# Fitting an antibody to an acidic face of a Rieske domain

How does an antibody grip a surface where carboxylates and amides, which are comfortable in water, lie beside small nonpolar patches? Any polar group it buries needs a new partner. That was the problem posed by this site on a Rieske domain-containing protein from Corynebacterium.

The target: MTICSRRMFLLGSATTFAGAYLAACGSEPSAEIAATDIPVGSGIIVDGVIFTQPKEGEFKAYSQTCPHQQNPITEIDGMTATCPAHHTSYNLQDGSVIEGPGRDPLKEYEVSQEGSMVSTA

The starting antibody Fv: VH: EVKLVESGGGVVQPGGSRKLSCAASGFTFSKSEMAWVRQAPGKGPEWVTFIMPVFGDTYYADTVTGRFTISRENAKNTLHLEMSSLRSEDTAMYYCTRLSESVTLRYQEPVWGAGTTVTVSS VL: DIVLTQSPASLAVSLGQRATISCRASESLSSPRNNFLQWFQQKPGQPPRLLIHGASKLASGVPARFSGSGSGTDFSLNIHPVEEDDFAMYFCQQALGFGRTFGGGTKLEIK

Co-folded model of the target and the binder:
Amino acid sequence: MTICSRRMFLLGSATTFAGAYLAACGSEPSAEIAATDIPVGSGIIVDGVIFTQPKEGEFKAYSQTCPHQQNPITEIDGMTATCPAHHTSYNLQDGSVIEGPGRDPLKEYEVSQEGSMVSTA
Amino acid sequence: EVKLVESGGGVVQPGGSRKLSCAASGFTFSKSEMAWVRQAPGKGPEWVTFIMPVFGDTYYADTVTGRFTISRENAKNTLHLEMSSLRSEDTAMYYCTRLSESVTLRYQEPVWGAGTTVTVSS
Amino acid sequence: DIVLTQSPASLAVSLGQRATISCRASESLSSPRNNFLQWFQQKPGQPPRLLIHGASKLASGVPARFSGSGSGTDFSLNIHPVEEDDFAMYFCQQALGFGRTFGGGTKLEIK
């Protein structure tokens, strides 16, 4: 179930039958977390997603997958996320590389908030 | 109770295909990192493949890349392993596992099924 | 893939004594905060059971006679005192990457 290919497949191939099947694709991948569980000025990893709250009420989300060599990012310190495999660190404000051998920024996801819940779209 | 139950094992000829399934219960399957681990008779465990929960990214051991496909059906709480071009060295007990997250707030004990045996017999 | 080399392959120990099992990784499994190594016990006919995660942290329900140590590329599992229930296979596993490779195993036998 590769996210983009399955989602694009359903949307691309099913535009005419998409009504009910897009509703069934409501089970398509989305990570979510209570806004209160995201530390302000830091981040938390949930379901393969790094959620961050740079300022209270502002949310960003990134893939846990390090773009360098596809290892998991597992360490967060303030607004810095680090992949321990080769010690690439990333700025959670914008996903840019701070230090280490990585060259590409973190993959960013769109976020939305509905009530007390923050989710990726 | 957290539970994983594998099925679909059996005897298959070299070059053949097999599909394994794993029924999950007692936890939120759609949000869990899942994997297949195999163990040949008299050998240690060997990681086979891994699938992420949210965006479904997949990773494969070099020994199976191009021959095996992991997939998940979140609506049915079911994990699958499609195996093709089977070789004698693929003979093993195949375990469905829910991986632990070693350093996150979501640390959970890993869960292993009892396994299902695939025997590739020439 | 990260290669894990366990030694010894087999270890005979008397009840009440100490058993020490080594695991060496082909690349560092450590960050300043964490060690990405786990230890499993496996008895015949059963799936592996987690003993240690984070190199030194006991899993739920694991007795304190098990302990883990090490960092970088060198890790150890220590069992003291060895009890009858401990005679089994032991495997290390790296948790640094998505591919969770295992060591080749150490058989702990009664002397």

All structures, and the effect of every substitution, were computed rather than measured. Numbering runs sequentially along each chain, without an antibody scheme. I label antibody residues heavy or light; unlabelled residues are the target's. Each round began from the best design so far, the parent.

## The loops around the site

Round 1 combined heavy Val54Ile with light Ser30Tyr/Asn34Arg/Phe98Ser. Heavy Val54 lay against Pro29 through Ala31 and Asp47. Light Ser30 grazed Pro84, light Asn34 hydrogen-bonded to Glu75, and light Phe98 covered Gln70 through Pro72. Predicted affinity declined from the parent's. No reliable pose emerged to explain why.

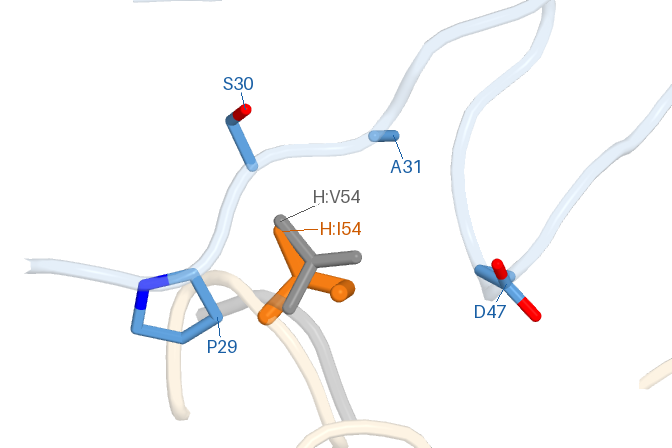
Heavy Val54Ile near Pro29, Ser30, Ala31 and Asp47, with the old side chain gray, the new orange and target residues blue. Each close-up shows one of several predicted models, with close polar atoms joined by dashes; some don't hold up in repeat predictions, and the text doesn't count them.

Round 2 tried light Arg33His/Gly97Trp. The arginine had paired with Asp77 and bonded to the Ile76 backbone, while the glycine skimmed Asn71 and Pro72. This variant was predicted to underperform the parent, and its placement was uncertain. Added bulk or lost charge may have mattered.

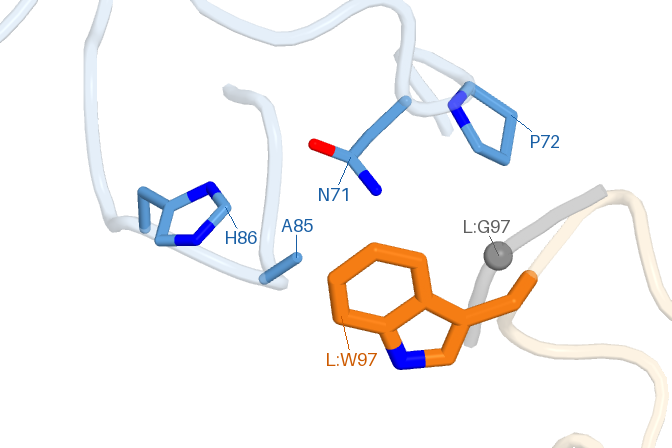
Light Gly97Trp beside Asn71, Pro72, Ala85 and His86.

Round 3 made heavy Phe55Val/Val103Ser and light Ser31Thr/Gly97Asp. Heavy Phe55 had touched Pro29 and Tyr109, heavy Val103 met Thr74, light Ser31 bonded to Glu75, and light Gly97 bordered Asn71. The set was predicted to weaken binding. Without a trustworthy structure, I could only suspect lost packing, or an acid placed near an acidic surface.

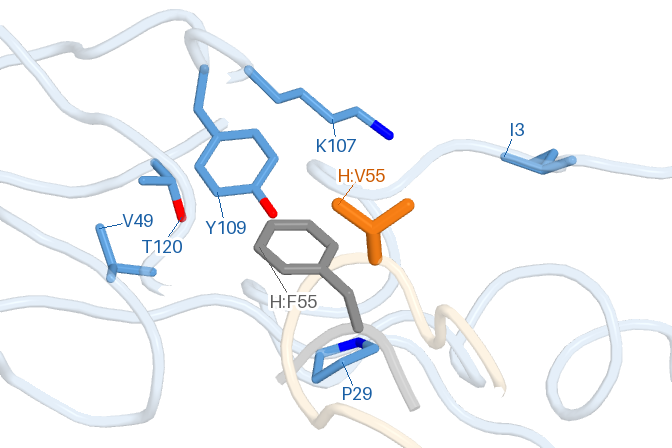
Heavy Phe55Val with Pro29, Val49 and Tyr109.

Round 4 brought heavy Lys31Tyr/Pro53Arg and light Asn34Lys/Phe98Val. Both heavy residues had rested on Asp47, the lysine forming a salt bridge; the light pair engaged Glu75 and the Gln70 loop. The expectation was weaker binding, so the starting design remained the parent. The pose was unresolved, though tyrosine could not have kept that salt bridge.

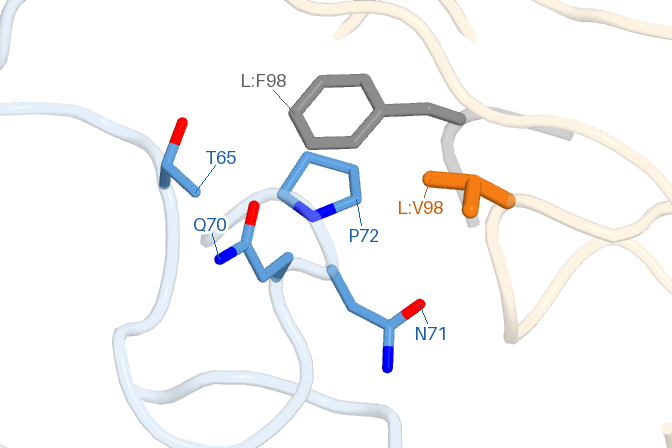
Light Phe98Val beside Thr65, Gln70, Asn71 and Pro72.

## Asp47 and the Thr74 strand

Round 5 introduced heavy Lys31Arg/Val103Leu, at the residues contacting Asp47 and Thr74 respectively. Predicted affinity improved, and this became the parent. The arginine kept the salt bridge, while the leucine lay on Pro72 and its backbone hydrogen-bonded to Gln64. Either the broader charged group or the new contacts could have helped.

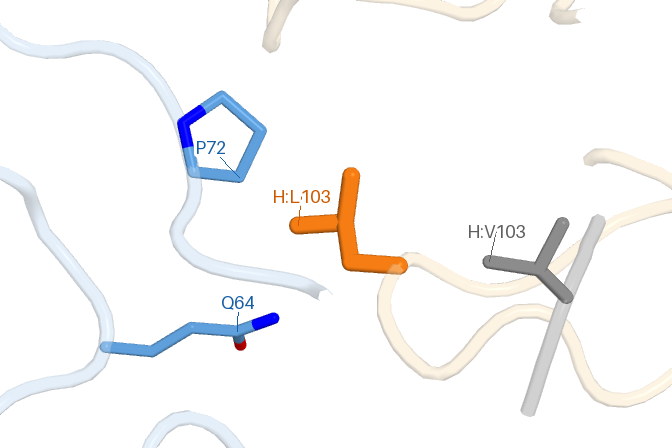
Heavy Val103Leu near Gln64 and Pro72, with the old binder laid onto the new pose.

Round 6 paired heavy Arg106Ile with light Phe36Tyr. The arginine had only brushed Ile45, and the phenylalanine sat on Pro84. This design outperformed the parent in predicted binding and replaced it. The isoleucine found no steady partner, and heavy Val54 left Ala31. The tyrosine kept Pro84 and added hydrogen bonds to Thr74 and Glu75, making its hydroxyl the likelier, though unisolated, contributor.

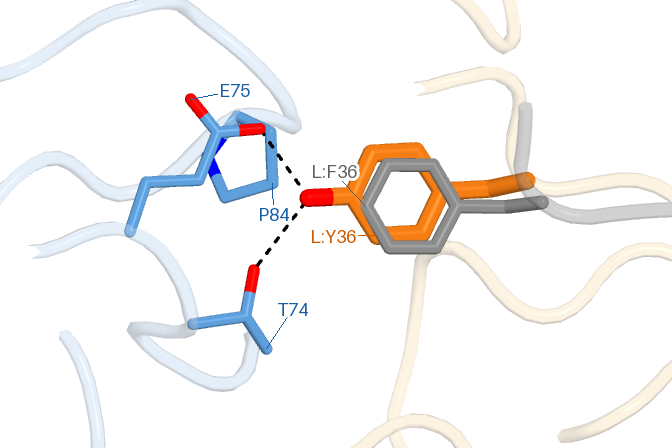
Light Phe36Tyr with Thr74, Glu75 and Pro84.

## The Gln70 loop and the proline patches

Round 7 tested light Arg33Lys/Phe98Lys. The arginine had bonded to the Ile76 backbone, and the ring spanned Thr65 and Gln70 through Pro72. Binding was predicted to weaken greatly. Light Lys33 kept its bond and touched Glu75, but light Lys98 held only Asn71, through its own backbone. The pose shifted and heavy Leu103 lost Gln64 and Pro72, so the cost may have been spread across both chains.

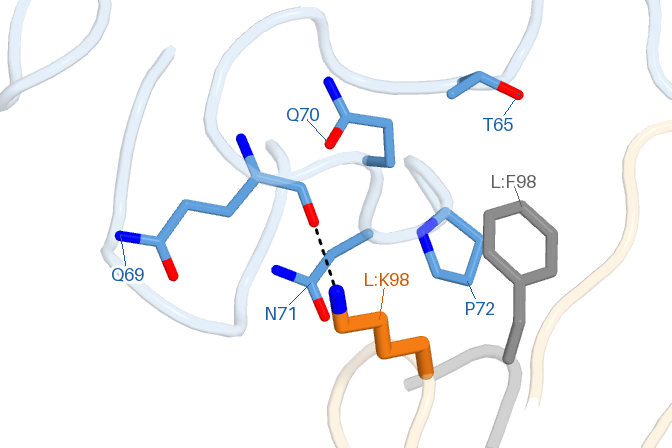
Light Phe98Lys beside Thr65 and Gln69 through Pro72.

Round 8 joined heavy Phe55Asn to light Tyr36Leu. The phenylalanine had been resting on Val49, the tyrosine on Pro84 with bonds to Thr74 and Glu75. The computed verdict was much weaker binding, with no dependable pose. My guess was that losing both rings and the hydroxyl removed too much support.

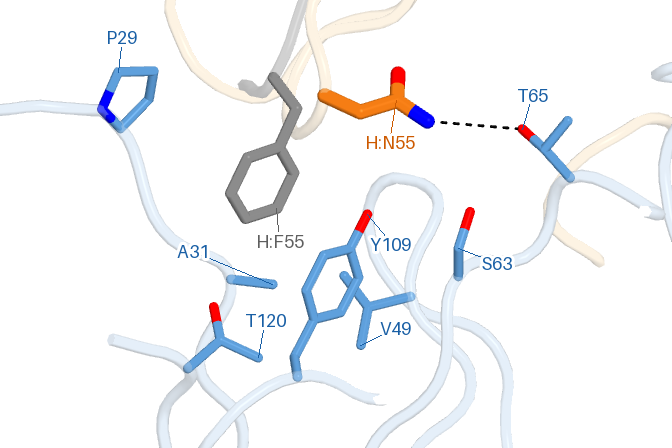
Heavy Phe55Asn near Pro29, Val49 and Tyr109.

Round 9 made heavy Val54Thr and light Leu96Phe. The valine had touched Pro29, Ser30 and Asp47, and the leucine Pro84 and Ala85. Predicted affinity fell sharply, and the antibody could not be placed reliably. Polarity at the first patch or bulk at the second might have been responsible.

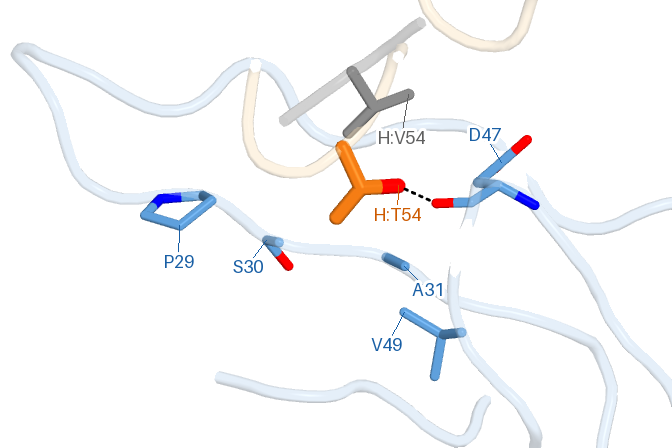
Heavy Val54Thr near Pro29, Ser30 and Asp47.

## Asp47 and the third loops

Round 10 combined heavy Arg31Lys/Leu103Val with light Leu37Ile/Gly97Asn. The heavy pair had held Asp47, Gln64 and Pro72; light Leu37 had no steady contact, and light Gly97 grazed Asn71. The variant was predicted to underperform the parent. Light Asn97 reached Asn71, but heavy Lys31 made no salt bridge, heavy Val103 only brushed Thr74, and light Asn34 released Glu75. Those losses plausibly outweighed the gains.

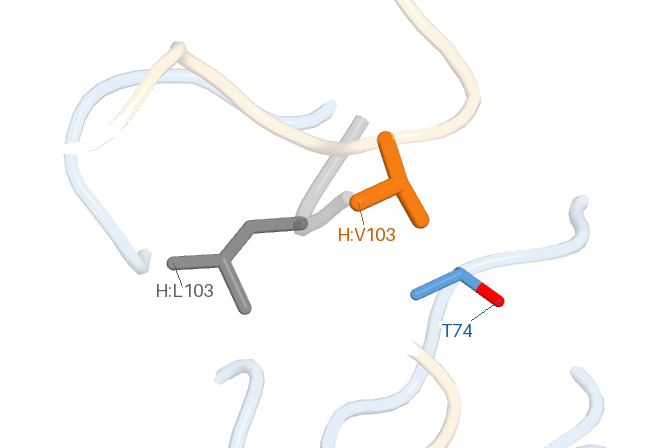
Heavy Leu103Val near Thr74, with the old binder laid onto the new pose.

Round 11 tried heavy Arg31Lys/Pro53Ser and light Gly97Phe/Phe98Tyr. The heavy pair had bordered Asp47, and the light pair Asn71 and Pro72. The calculation predicted weaker binding. In a shifted pose, light Phe97 met Asn71 and Ala85, and light Tyr98 bonded to Thr65. However, the Asp47 salt bridge and heavy-chain packing on Pro29 and Val49 disappeared, which may have cost more.

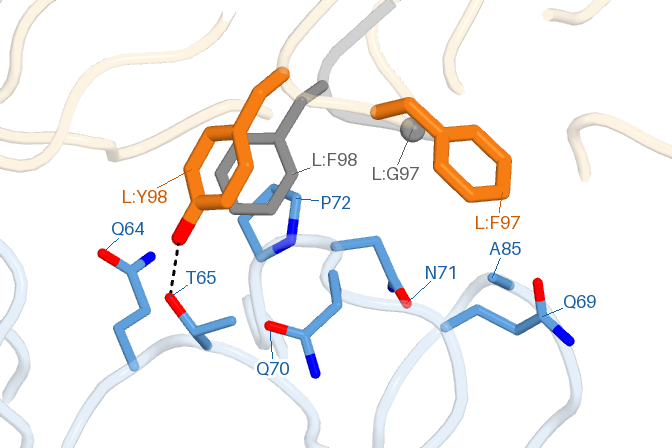
Light Gly97Phe/Phe98Tyr with Thr65, Gln70, Asn71, Pro72 and Ala85.

Round 12 brought heavy Tyr59Leu and light Arg33Pro/Tyr36Phe/Leu96Phe. Heavy Tyr59 had skimmed Thr65 and Gln70, while the light trio engaged Thr74 through Ile76, Pro84 and Ala85. Binding was expected to be far weaker, leaving the round 6 parent in place. No credible pose remained, but neither proline nor phenylalanine could have supplied the old side-chain hydrogen bonds.

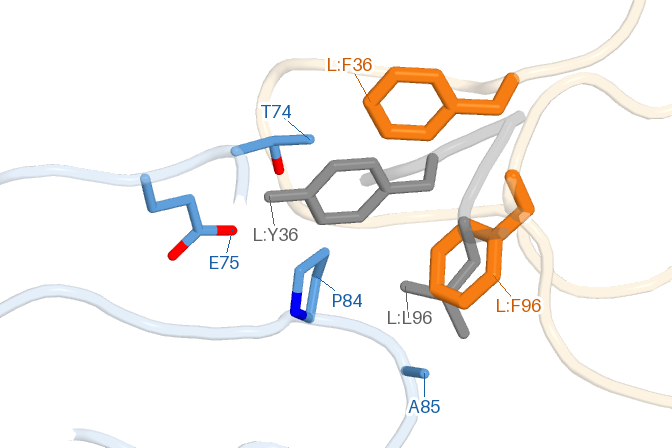
Light Tyr36Phe/Leu96Phe with Thr74, Glu75, Pro84 and Ala85.

Round 13 made heavy Leu103Val/Ile106Arg and light Arg33Lys/Gly97Gln. Heavy Leu103 had engaged Gln64 and Pro72, heavy Ile106 nothing steadily, light Arg33 the Ile76 backbone, and light Gly97 the fringe of Asn71 and Pro72. Predicted affinity improved, and all four were carried forward. The pose shifted, with heavy Val103 on Thr74 and light Lys33 against Glu75, still bonded to Ile76. The other two made little contact, so the gain had no clear explanation.

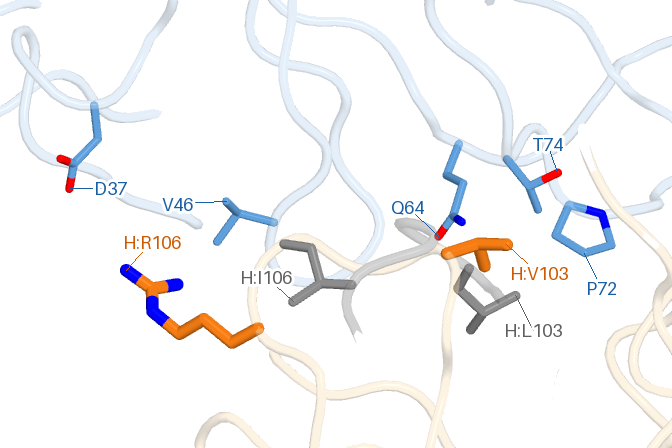
Heavy Leu103Val/Ile106Arg with Asp37, Val46, Gln64, Pro72 and Thr74.

## The heavy third loop and the Gln70 loop

Round 14 paired heavy Ser102His with light Phe98Lys. The serine had no steady partner, and the ring covered Gln70 through Pro72. This design fell far below the parent in predicted binding. The histidine reached Thr74, and the lysine touched Gln70 and bonded to Gln69 and Asn71. The pose moved, adding other contacts but pulling heavy Val54 off Pro29 and Asp47 and heavy Phe55 off Val49, perhaps an unfavorable trade.

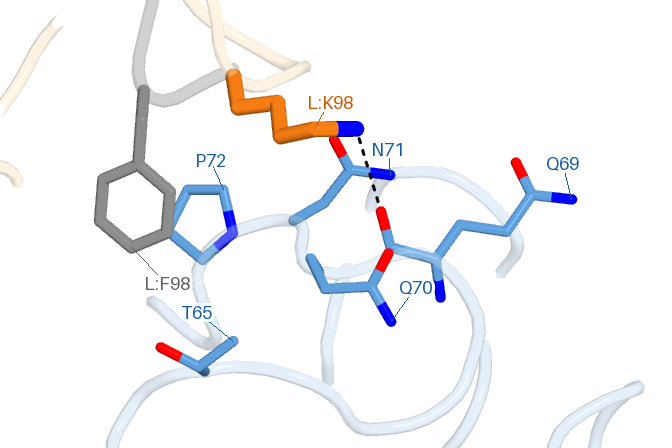
Light Phe98Lys near Thr65, Gln69, Gln70, Asn71 and Pro72.

Round 15 paired heavy Leu99Arg with light Phe98Lys. The leucine lacked steady contact, and the ring again lay on the Gln70 loop. Binding was predicted to strengthen, and both were kept. The lysine made the same contacts as in round 14, and the arginine no steady ones. As the pose shifted, heavy Arg31 gained a salt bridge to Glu32, heavy Tyr59 met Gln70, and heavy Leu105 met Ile33, although heavy Val54 left Asp47 and heavy Phe55 left Val49. The lysine's value apparently depended on its company, with heavy Arg99 perhaps acting indirectly through loop shape.

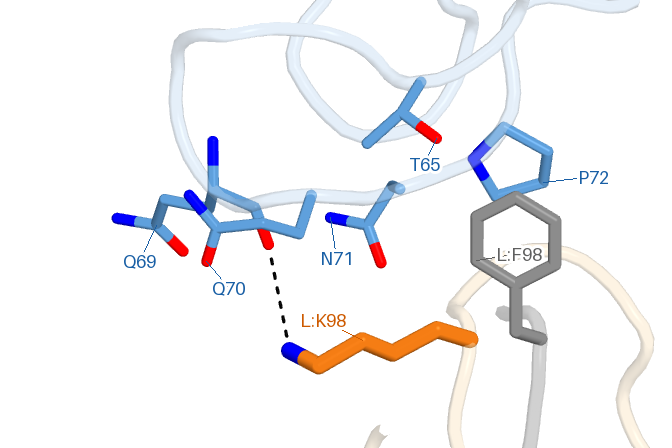
Light Phe98Lys with Thr65 and the loop from Gln69 to Pro72.

## The whole interface

Round 15 gave the best design, predicted to bind far better than the start. It carried heavy Lys31Arg/Leu99Arg and light Arg33Lys/Phe36Tyr/Gly97Gln/Phe98Lys.

Its sequence: VH: EVKLVESGGGVVQPGGSRKLSCAASGFTFSRSEMAWVRQAPGKGPEWVTFIMPVFGDTYYADTVTGRFTISRENAKNTLHLEMSSLRSEDTAMYYCTRRSESVTLRYQEPVWGAGTTVTVSS VL: DIVLTQSPASLAVSLGQRATISCRASESLSSPKNNYLQWFQQKPGQPPRLLIHGASKLASGVPARFSGSGSGTDFSLNIHPVEEDDFAMYFCQQALQKGRTFGGGTKLEIK

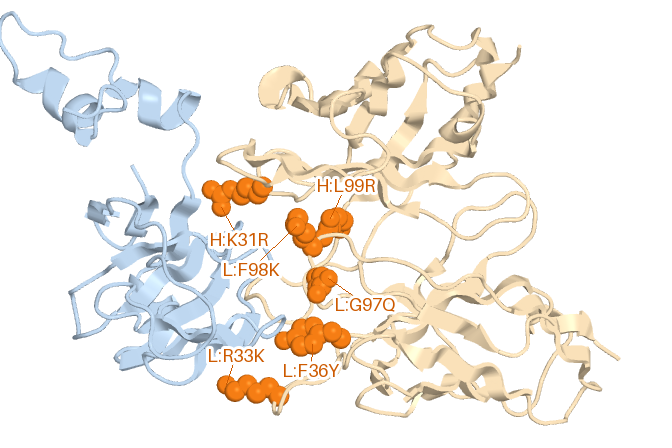
The final complex, with the target pale blue, the binder pale orange and side chains differing from the start as orange spheres.

So what did this target want? The predictions favored partners for its acids: in the final model, heavy Arg31 paired with Glu32 and Asp47, heavy Arg106 with Asp47, and the hydroxyls of light Ser31 and light Tyr36 with Glu75. They also favored hydrogen bonds to its backbone, from light Lys33 to Ile76, light Lys98 to Gln69, and the main chain of heavy Leu105 to Ile45. Nonpolar packing came from heavy Val54, Phe55, Val103 and Leu105, and from light Leu96 and the light Tyr36 ring on Pro84.

The predictions disfavored sets that removed light Tyr36 or heavy Arg31, altered heavy positions 53 to 55, made light 34 basic, or put aromatic rings at light 96 or 97. Light Lys98 was favored only alongside heavy Arg99. Because no substitution was tried alone, these preferences applied to combinations.